# Nanobody variants against a SnoaL-like protein

Target, a SnoaL-like domain-containing protein from Bacteroidota: MASLYSNPAEFKDPAFGLEAVPQTREEIAAKYQEMGEMFPDIKDEVVNVYPSGANHVVVEFVSSGSAPDGTKWSLPICTIFTVENGLITKDYTYYNNTPEE

Starting nanobody: DVQLQASGGGSVQAGGSLRLSCVASQNLNSGALMGWYRQVPGSQRERVALIYNDASLLAGSVEGRFTISRDNAKNSIYLQMNNLKPEDSAVYYCRARAYREYWGQGTQVTVSS

Predicted complex (target, then binder):
């Protein structure tokens, strides 16, 4: 997963605020590993892929898994990738970040 | 940038209870992965509890005795520790993973038999 990215690459994620932040390959791998520890069955299923121009791809996917108490969850996600020289240089992700009551 | 302040440690007899608090200096949003780790001298830091949104995960050694919770309005997480044992004695650190990893300074928990 991390090897698909330039080092560093720019990320946007609603959970971390409004700004794009640089992430190294090591930081990307660590985040992925921690999510796998909390949700061992986490998976992403691609729904649609929309190429845009020479170096952008918009991907719709559904992320899903089980909470430690067995509750199933799923989250539709849209990510805009910027691809340069065969590597992802930007990963801008958008989803509903509103906590349930 | 983000500072975590842990408190609530102290000395207690075996079987007793303590409640640790960790306050973040900024709102980390509900999407931050937060938790508690503990360390005794000469050992690696060990994960005790994680919380992400409404999901929580406890280490097997503390499951049923400890509870982790979060209060987003106060930018805080808590670790309620019940039925404490001498082997729970350690420095307890709170941790947050937002876009970067942040650690608190730790709070000492000492359980006497």
């Amino acid at each position: 997963m991390a090897s698909l990215y330039s080092n560093p690459a720019e990320f946007k994620d609603p959970a971390f605020g409004l700004e794009a932040v640089p992430q190294t390959r090591e930081e990307i791998a660590a985040k992925y590993q921690e999510m796998g520890e909390m949700f061992p069955d986490i998976k992403d299923e691609v729904v649609n892929v929309y190429p845009s121009g020479a170096n952008h791809v918009v991907v719709e996917f559904v992320s899903s898994g089980s909470a430690p108490d067995g509750t199933k969850w799923s989250l539709p996600i849209c990510t805009i990738f910027t691809v340069e020289n065969g590597l992802i240089t930007k990963d801008y992700t958008y989803y509903n970040n509103t906590p349930e009551e | 940038d983000v500072q975590l302040q842990a408190s609530g440690g102290g000395s207690v007899q075996a079987g007793g209870s303590l409640r640790l608090s960790c306050v973040a200096s900024q709102n980390l949003n509900s999407g931050a992965l937060m938790g508690w780790y503990r360390q005794v001298p000469g050992s690696q830091r060990e994960r005790v509890a994680l919380i992400y949104n409404d999901a929580s995960l406890l280490a097997g050694s503390v499951e049923g005795r400890f509870t982790i919770s979060r209060d987003n309005a106060k930018n805080s997480i808590y670790l309620q520790m019940n039925n404490l044992k001498p082997e729970d004695s350690a420095v307890y650190y709170c941790r947050a993973r937002a876009y970067r990893e942040y650690w608190g300074q730790g709070t000492q928990v000492t359980v006497s038999s």

The site includes a target helix carrying acidic Glu34 and Glu37 beside nonpolar Met35 and Met38, with Phe39 just beyond. Binder Arg95 and Arg47 pair with the two glutamates, CDR2 covers the nonpolar patch, and CDR3 reaches target Phe16, Val21 and Gln23. Numbering is sequential along each chain.

All structures and outcomes are computational predictions, untested by experiment. Each variant is compared with the reference, the best design so far.

## A55L+R97Y

Binder Ala55 rests on target Phe39, while Arg97 skims several target residues, including Glu27 and Glu34. Logged A55L+R97Y. Predicted affinity: worsened. No reliable pose emerges, so the cause stays open.

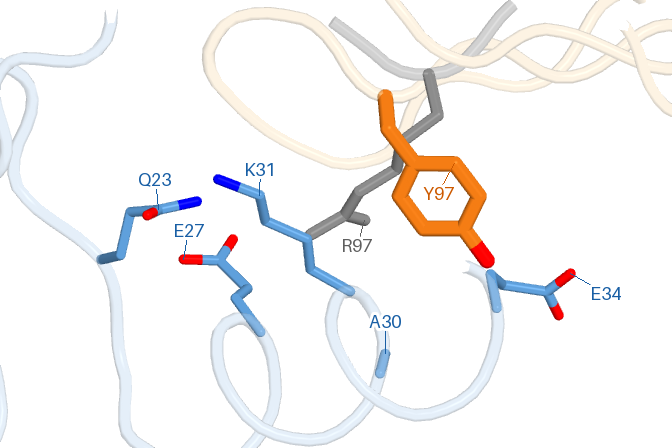
R97Y near target Glu27, Lys31 and Glu34, with the old side chain gray, the new orange and target residues blue. In every panel, a dashed line is a polar contact in that particular model; the text counts only contacts that most of the models share.

## N29D+S30N+L33Y

In CDR1, Asn29 grazes the target's Pro14–Gly17 loop, Ser30 grazes target Asn97, and Leu33 lies against target Glu34. Flagging N29D+S30N+L33Y: predicted to be looser than the reference. The binder's placement is too uncertain to show why.

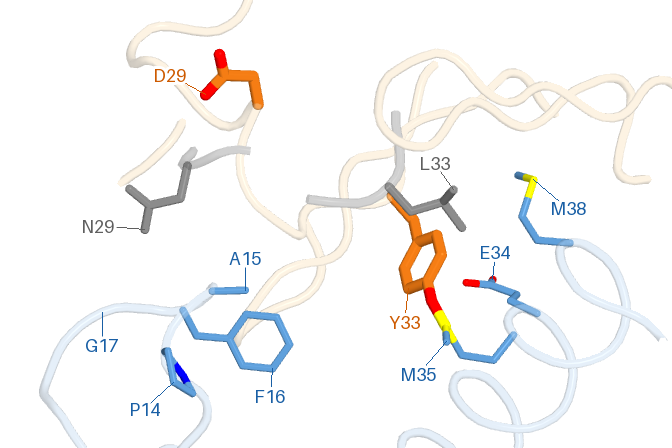
L33Y and N29D with target Ala15, Phe16, Glu34 and Met35.

## L33V+Y52P+A98G

Binder Leu33 meets target Glu34, Tyr52 covers target Met35 and Phe39, and Ala98 touches target Phe16. With L33V+Y52P+A98G, the modelled association seems to deteriorate. There is no dependable pose, though trimming three contacting side chains plausibly costs packing.

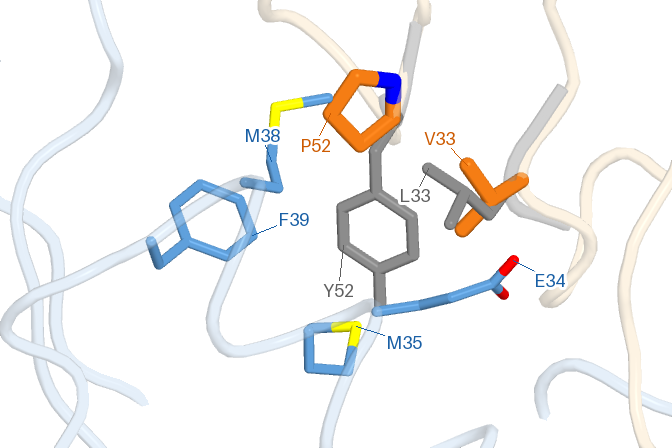
Y52P and L33V, laid onto the reference pose, near target Glu34, Met35 and Phe39.

## Y52A+A98P

Binder Tyr52 lies on target Met35 and Phe39, and Ala98 on target Phe16. The binder carrying Y52A+A98P is predicted to underperform the reference. Its contacts are unresolved, but losing the ring or constraining CDR3 with proline could be responsible.

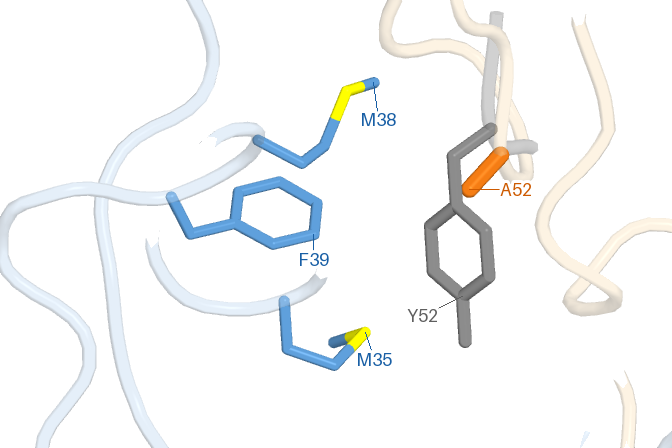
Y52A beside target Met35, Met38 and Phe39.

## L33F+R97L+Y99L

Binder Leu33 touches target Glu34, and Arg97 makes only glancing contacts. Binder Tyr99 sits on target Phe16 and Val21, with a backbone hydrogen bond to Gln23. Applied to the reference, L33F+R97L+Y99L favors predicted binding, and all three replacements carry forward.

Binder Phe33 reaches target Met35 as well as Glu34, Leu97 settles against target Ala30, Lys31 and Glu34, and Leu99 keeps the tyrosine's contacts. Binder Arg47 adds a salt bridge to target Glu34, while Tyr52 and Ala55 gain target Met38. Fuller coverage of the helix likely helps, since even lysine and glutamate offer nonpolar stems to pack against. No single replacement can be credited.

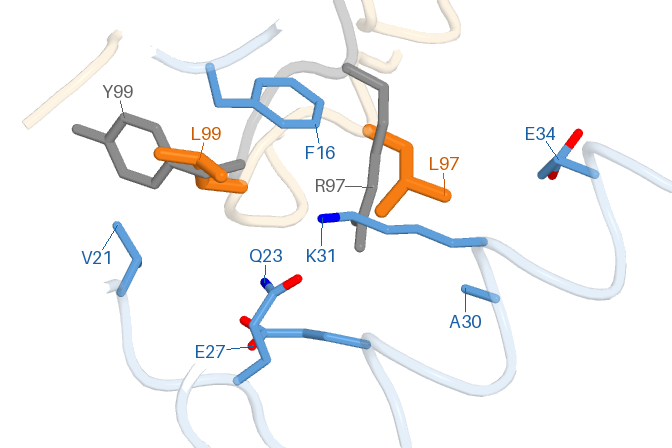
Y99L and R97L with target Phe16, Val21, Ala30, Lys31 and Glu34.

## F33V+Y52R+L99V

Binder Phe33 and Tyr52 together cover target Glu34, Met35, Met38 and Phe39, while Leu99 meets target Phe16 and Val21. For F33V+Y52R+L99V, computed association is strongly disfavored relative to the reference. No trustworthy pose results. Shorter side chains and a charge on the nonpolar patch are possible causes.

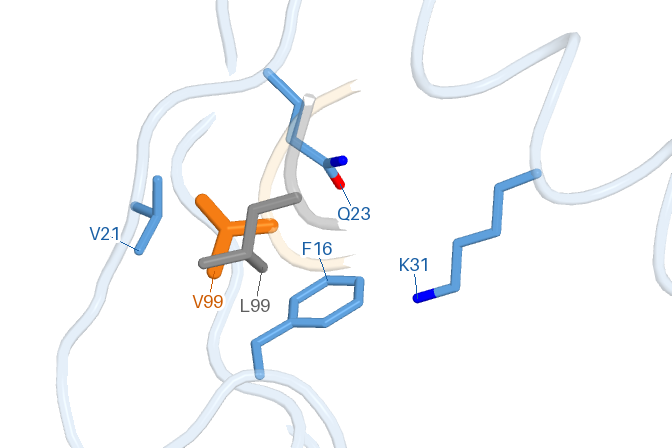
L99V near target Phe16, Val21 and Gln23.

## G31M+L57Y

Binder Gly31 brushes target Ala15 and Phe16, and Leu57 rests against target Met38 and Pro68. Logged G31M+L57Y. Predicted affinity: greatly worsened. Both replacements add bulk, but without a reliable pose, crowding is only a guess.

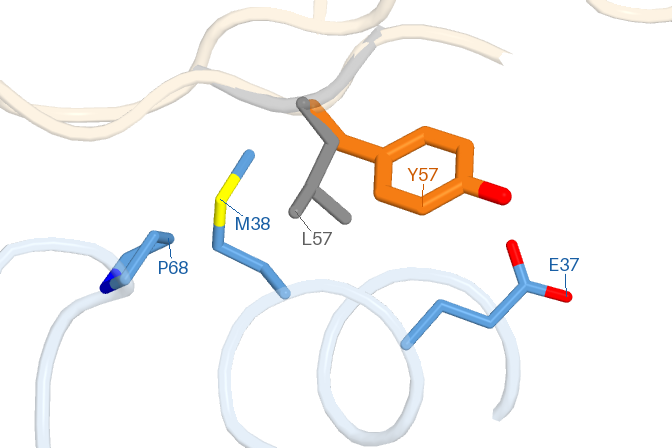
L57Y, laid onto the reference pose, near target Glu37, Met38 and Pro68.

## L28F+F33K

In CDR1, Leu28 lightly touches target Phe16, and Phe33 covers target Glu34 and Met35. Flagging L28F+F33K: expected to be far looser than the reference. The pose is unresolved. Lysine might seem suited to a nearby glutamate, but probably cannot replace the ring's broad packing surface.

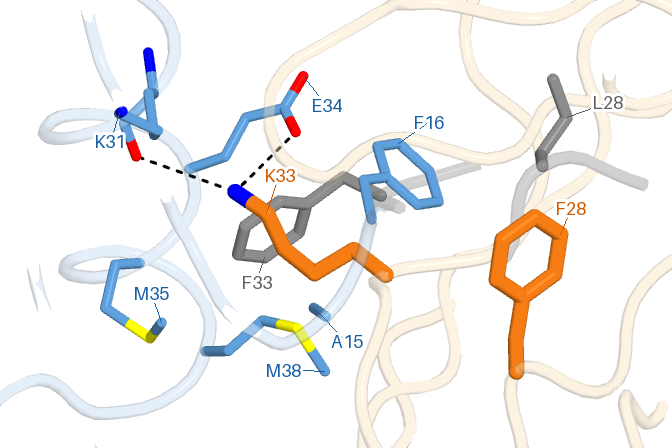
F33K and L28F with target Phe16, Glu34 and Met35.

## F33L+I51W+R95S

Binder Phe33 leans on target Glu34 and Met35, Ile51 skims target Met38, and Arg95 forms a salt bridge with target Glu34. With F33L+I51W+R95S, modelled association seems to deteriorate sharply. The binder cannot be placed reliably, though serine's inability to form that salt bridge may contribute.

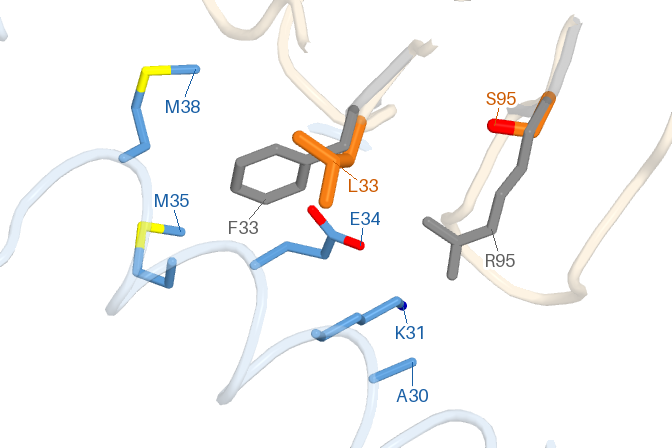
F33L and R95S, laid onto the reference pose, near target Glu34 and Met35.

## F33P+L97F

Binder Phe33 and Leu97 both press on the target helix around Glu34. The binder carrying F33P+L97F is predicted to underperform the reference by a wide margin. No clear pose forms. Proline may distort CDR1, and phenylalanine may fit poorly in the leucine's place.

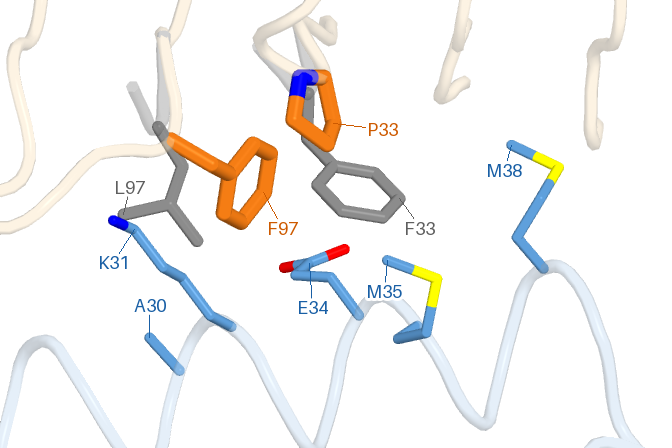
L97F and F33P, laid onto the reference pose, near target Ala30, Lys31, Glu34 and Met35.

## A32L+F33L+L99P

Binder Ala32 grazes target Phe16, Phe33 covers target Glu34 and Met35, and Leu99 engages target Phe16, Val21 and Gln23. Applied to the reference, A32L+F33L+L99P disfavors predicted binding.

Binder Pro99 preserves the leucine's contacts, but Leu33 misses target Met35 and Leu32 only brushes target Ala15. Elsewhere, losses include binder Arg47's bridge to target Glu34 and Leu57's contact with target Pro68. New contacts with target Glu27 and Glu37 apparently do not compensate.

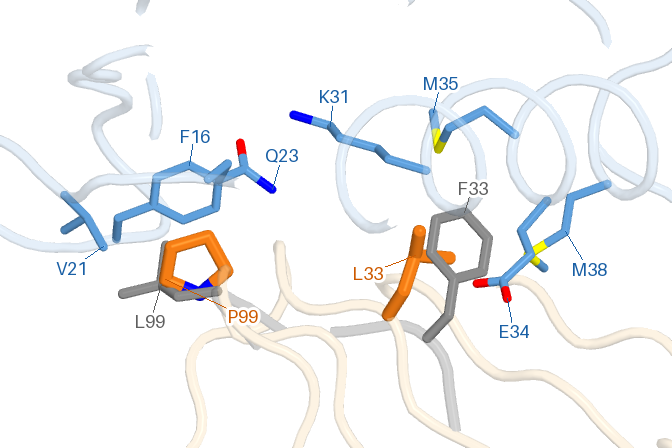
L99P and F33L with target Phe16, Gln23, Glu34 and Met35.

## Y52I+S56W

In CDR2, Tyr52 covers target Met35, Met38 and Phe39, while Ser56 hardly reaches target Met38 and Pro68. For Y52I+S56W, computed association is on par with the reference, which is retained.

Binder Ile52 still contacts target Met38 and Phe39, and Trp56 stays peripheral. This suggests that a sizeable nonpolar side chain can serve at binder position 52 without being aromatic.

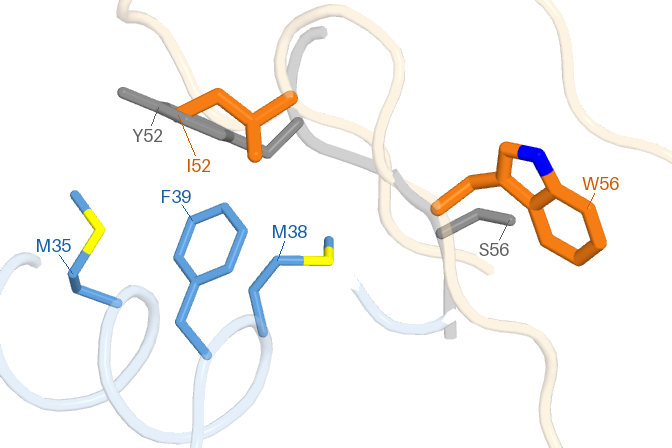
Y52I and S56W near target Met35, Met38 and Phe39.

## N53R+S56T

In CDR2, Asn53 has no consistent target contact, and Ser56 skims target Met38 and Pro68. Logged N53R+S56T. Predicted affinity: greatly improved. This variant becomes the reference.

Binder Arg53 hydrogen-bonds to target Asn97, while Thr56 remains marginal. Binder Ser30 and Gly31 gain backbone-to-backbone hydrogen bonds with target Ala15, although Arg100 loses its bond to target Pro22. Arginine's longer reach plausibly adds an anchor that helps CDR1 settle, but its effect is not isolated.

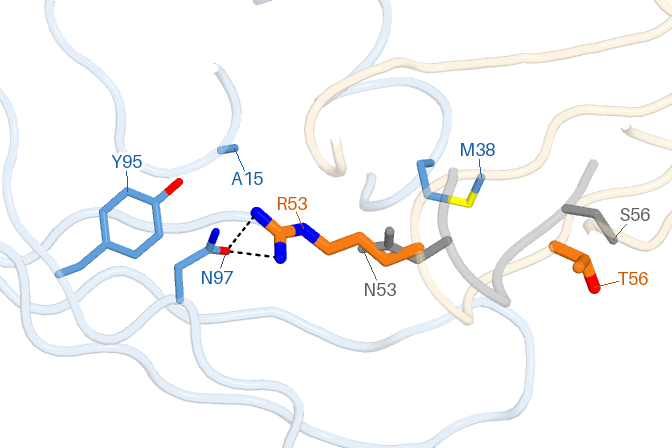
N53R and S56T with target Ala15, Met38, Tyr95 and Asn97.

## G31L+R100K

Binder Gly31 shares a backbone hydrogen bond with target Ala15, and Arg100 forms a salt bridge with target Glu27. Flagging G31L+R100K: predicted to be much looser than the reference.

Binder Leu31 holds no stable contact, and Lys100 scarcely reaches target Glu27 despite keeping the charge. Binder Asn29 and Ser30 also lose contacts with target Phe16 and Ala15, suggesting that added bulk displaces CDR1.

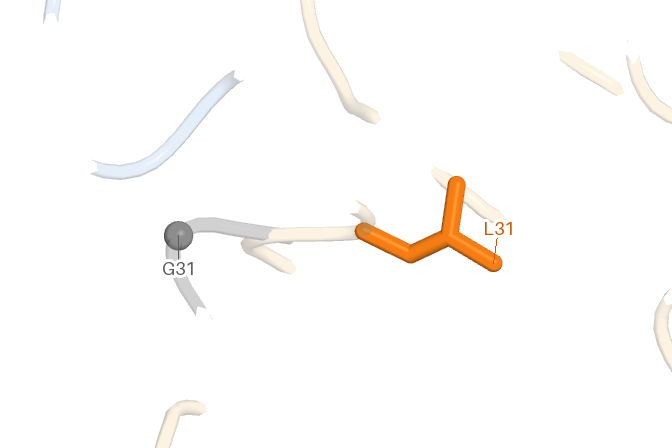
G31L, with the reference laid onto the new pose and no target residue close enough to draw.

## N29G+R100H

Binder Asn29 rests on target Phe16, and Arg100 pairs with target Glu27. The binder carrying N29G+R100H is predicted to outperform the reference, and replaces it.

Binder Gly29 only brushes target Ala15 and Phe16, while His100 hydrogen-bonds to target Glu27. These lighter contacts do not explain the gain, though glycine may let CDR1 adopt a more comfortable shape.

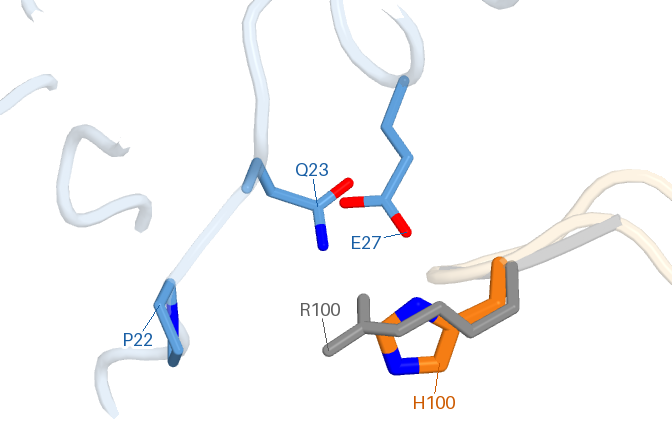
R100H near target Pro22, Gln23 and Glu27.

## L28R+L50S

Binder Leu28 grazes target Phe16, and Leu50 in CDR2 presses against target Met38. Applied to the reference, L28R+L50S strongly disfavors predicted binding.

Binder Arg28 remains peripheral, Ser50 barely reaches target Met38, and Arg47 loses its packing against target Glu37. The likelier cause is the small, polar serine leaving the methionine poorly covered.

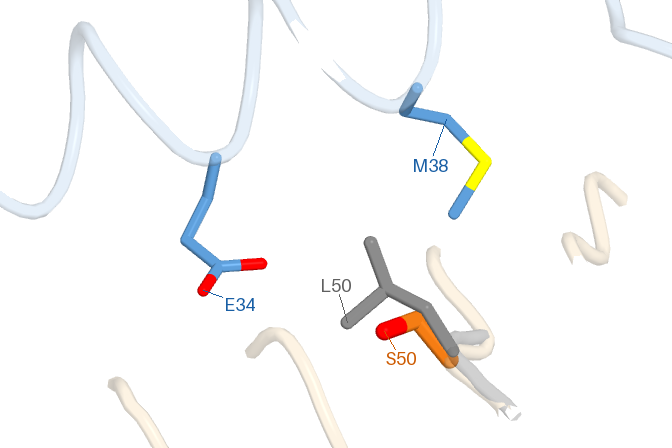
L50S beside target Glu34 and Met38.

## G31V+A98Y

Binder Gly31 now lightly touches target Ala15 and Phe16, and Ala98 makes a backbone hydrogen bond to target Lys31. For G31V+A98Y, computed association is heavily disfavored relative to the reference.

Binder Val31 and Tyr98 gain packing against target Ala15 and Phe16, respectively, yet binder Ser30 loses its hydrogen bonds to target Ala15 and Asn97. As with G31L, a side chain replacing the glycine may pull its neighbor out of position.

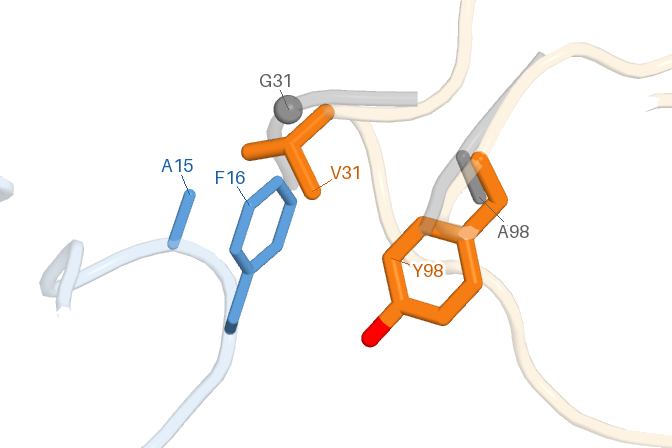
A98Y and G31V with target Ala15 and Phe16.

## The final design and what the target wants

The best design carries N29G+L33F+N53R+S56T+R97L+Y99L+R100H. It is predicted to bind far better than the start, with a confidently modelled interface.

Final sequence: DVQLQASGGGSVQAGGSLRLSCVASQNLGSGAFMGWYRQVPGSQRERVALIYRDATLLAGSVEGRFTISRDNAKNSIYLQMNNLKPEDSAVYYCRALALHEYWGQGTQVTVSS

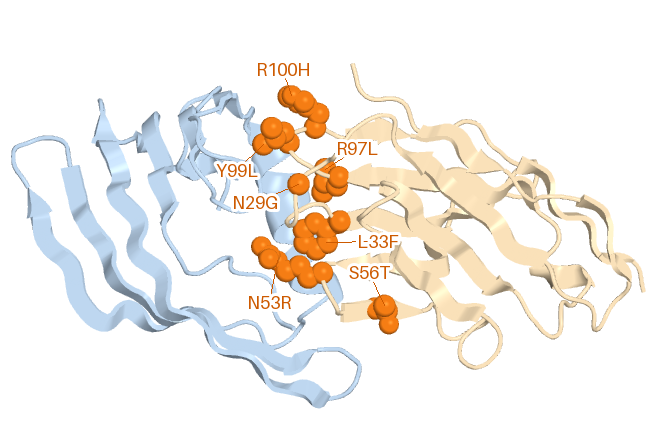
The final complex, with the target pale blue, the binder pale orange and side chains that differ from the start as orange spheres.

The predictions favor nonpolar coverage of the target from Ala30 to Phe39, supplied by binder Phe33, Leu50, Tyr52, Ala55, Leu57 and Leu97. Isoleucine appears tolerable at position 52. Binder Leu99 covers a second patch at target Phe16 and Val21.

Polar contacts surround this packing. Binder Arg47 pairs with target Glu34 and Glu37, and Arg95 with target Glu34. Hydrogen bonds join binder Ser30 and Arg53 to target Asn97, Ser30 to target Ala15, His100 to target Glu27, and the CDR3 backbone to target Gln23 and Lys31.

Because replacements always come in groups, advice on single positions is inferred. On the binder, the predictions favor keeping glycine at 31 and phenylalanine at 33, and disfavor small side chains at 50 and 52 or the loss of Arg95. Extra bulk appears a poor trade when it costs CDR1 its hydrogen bonds.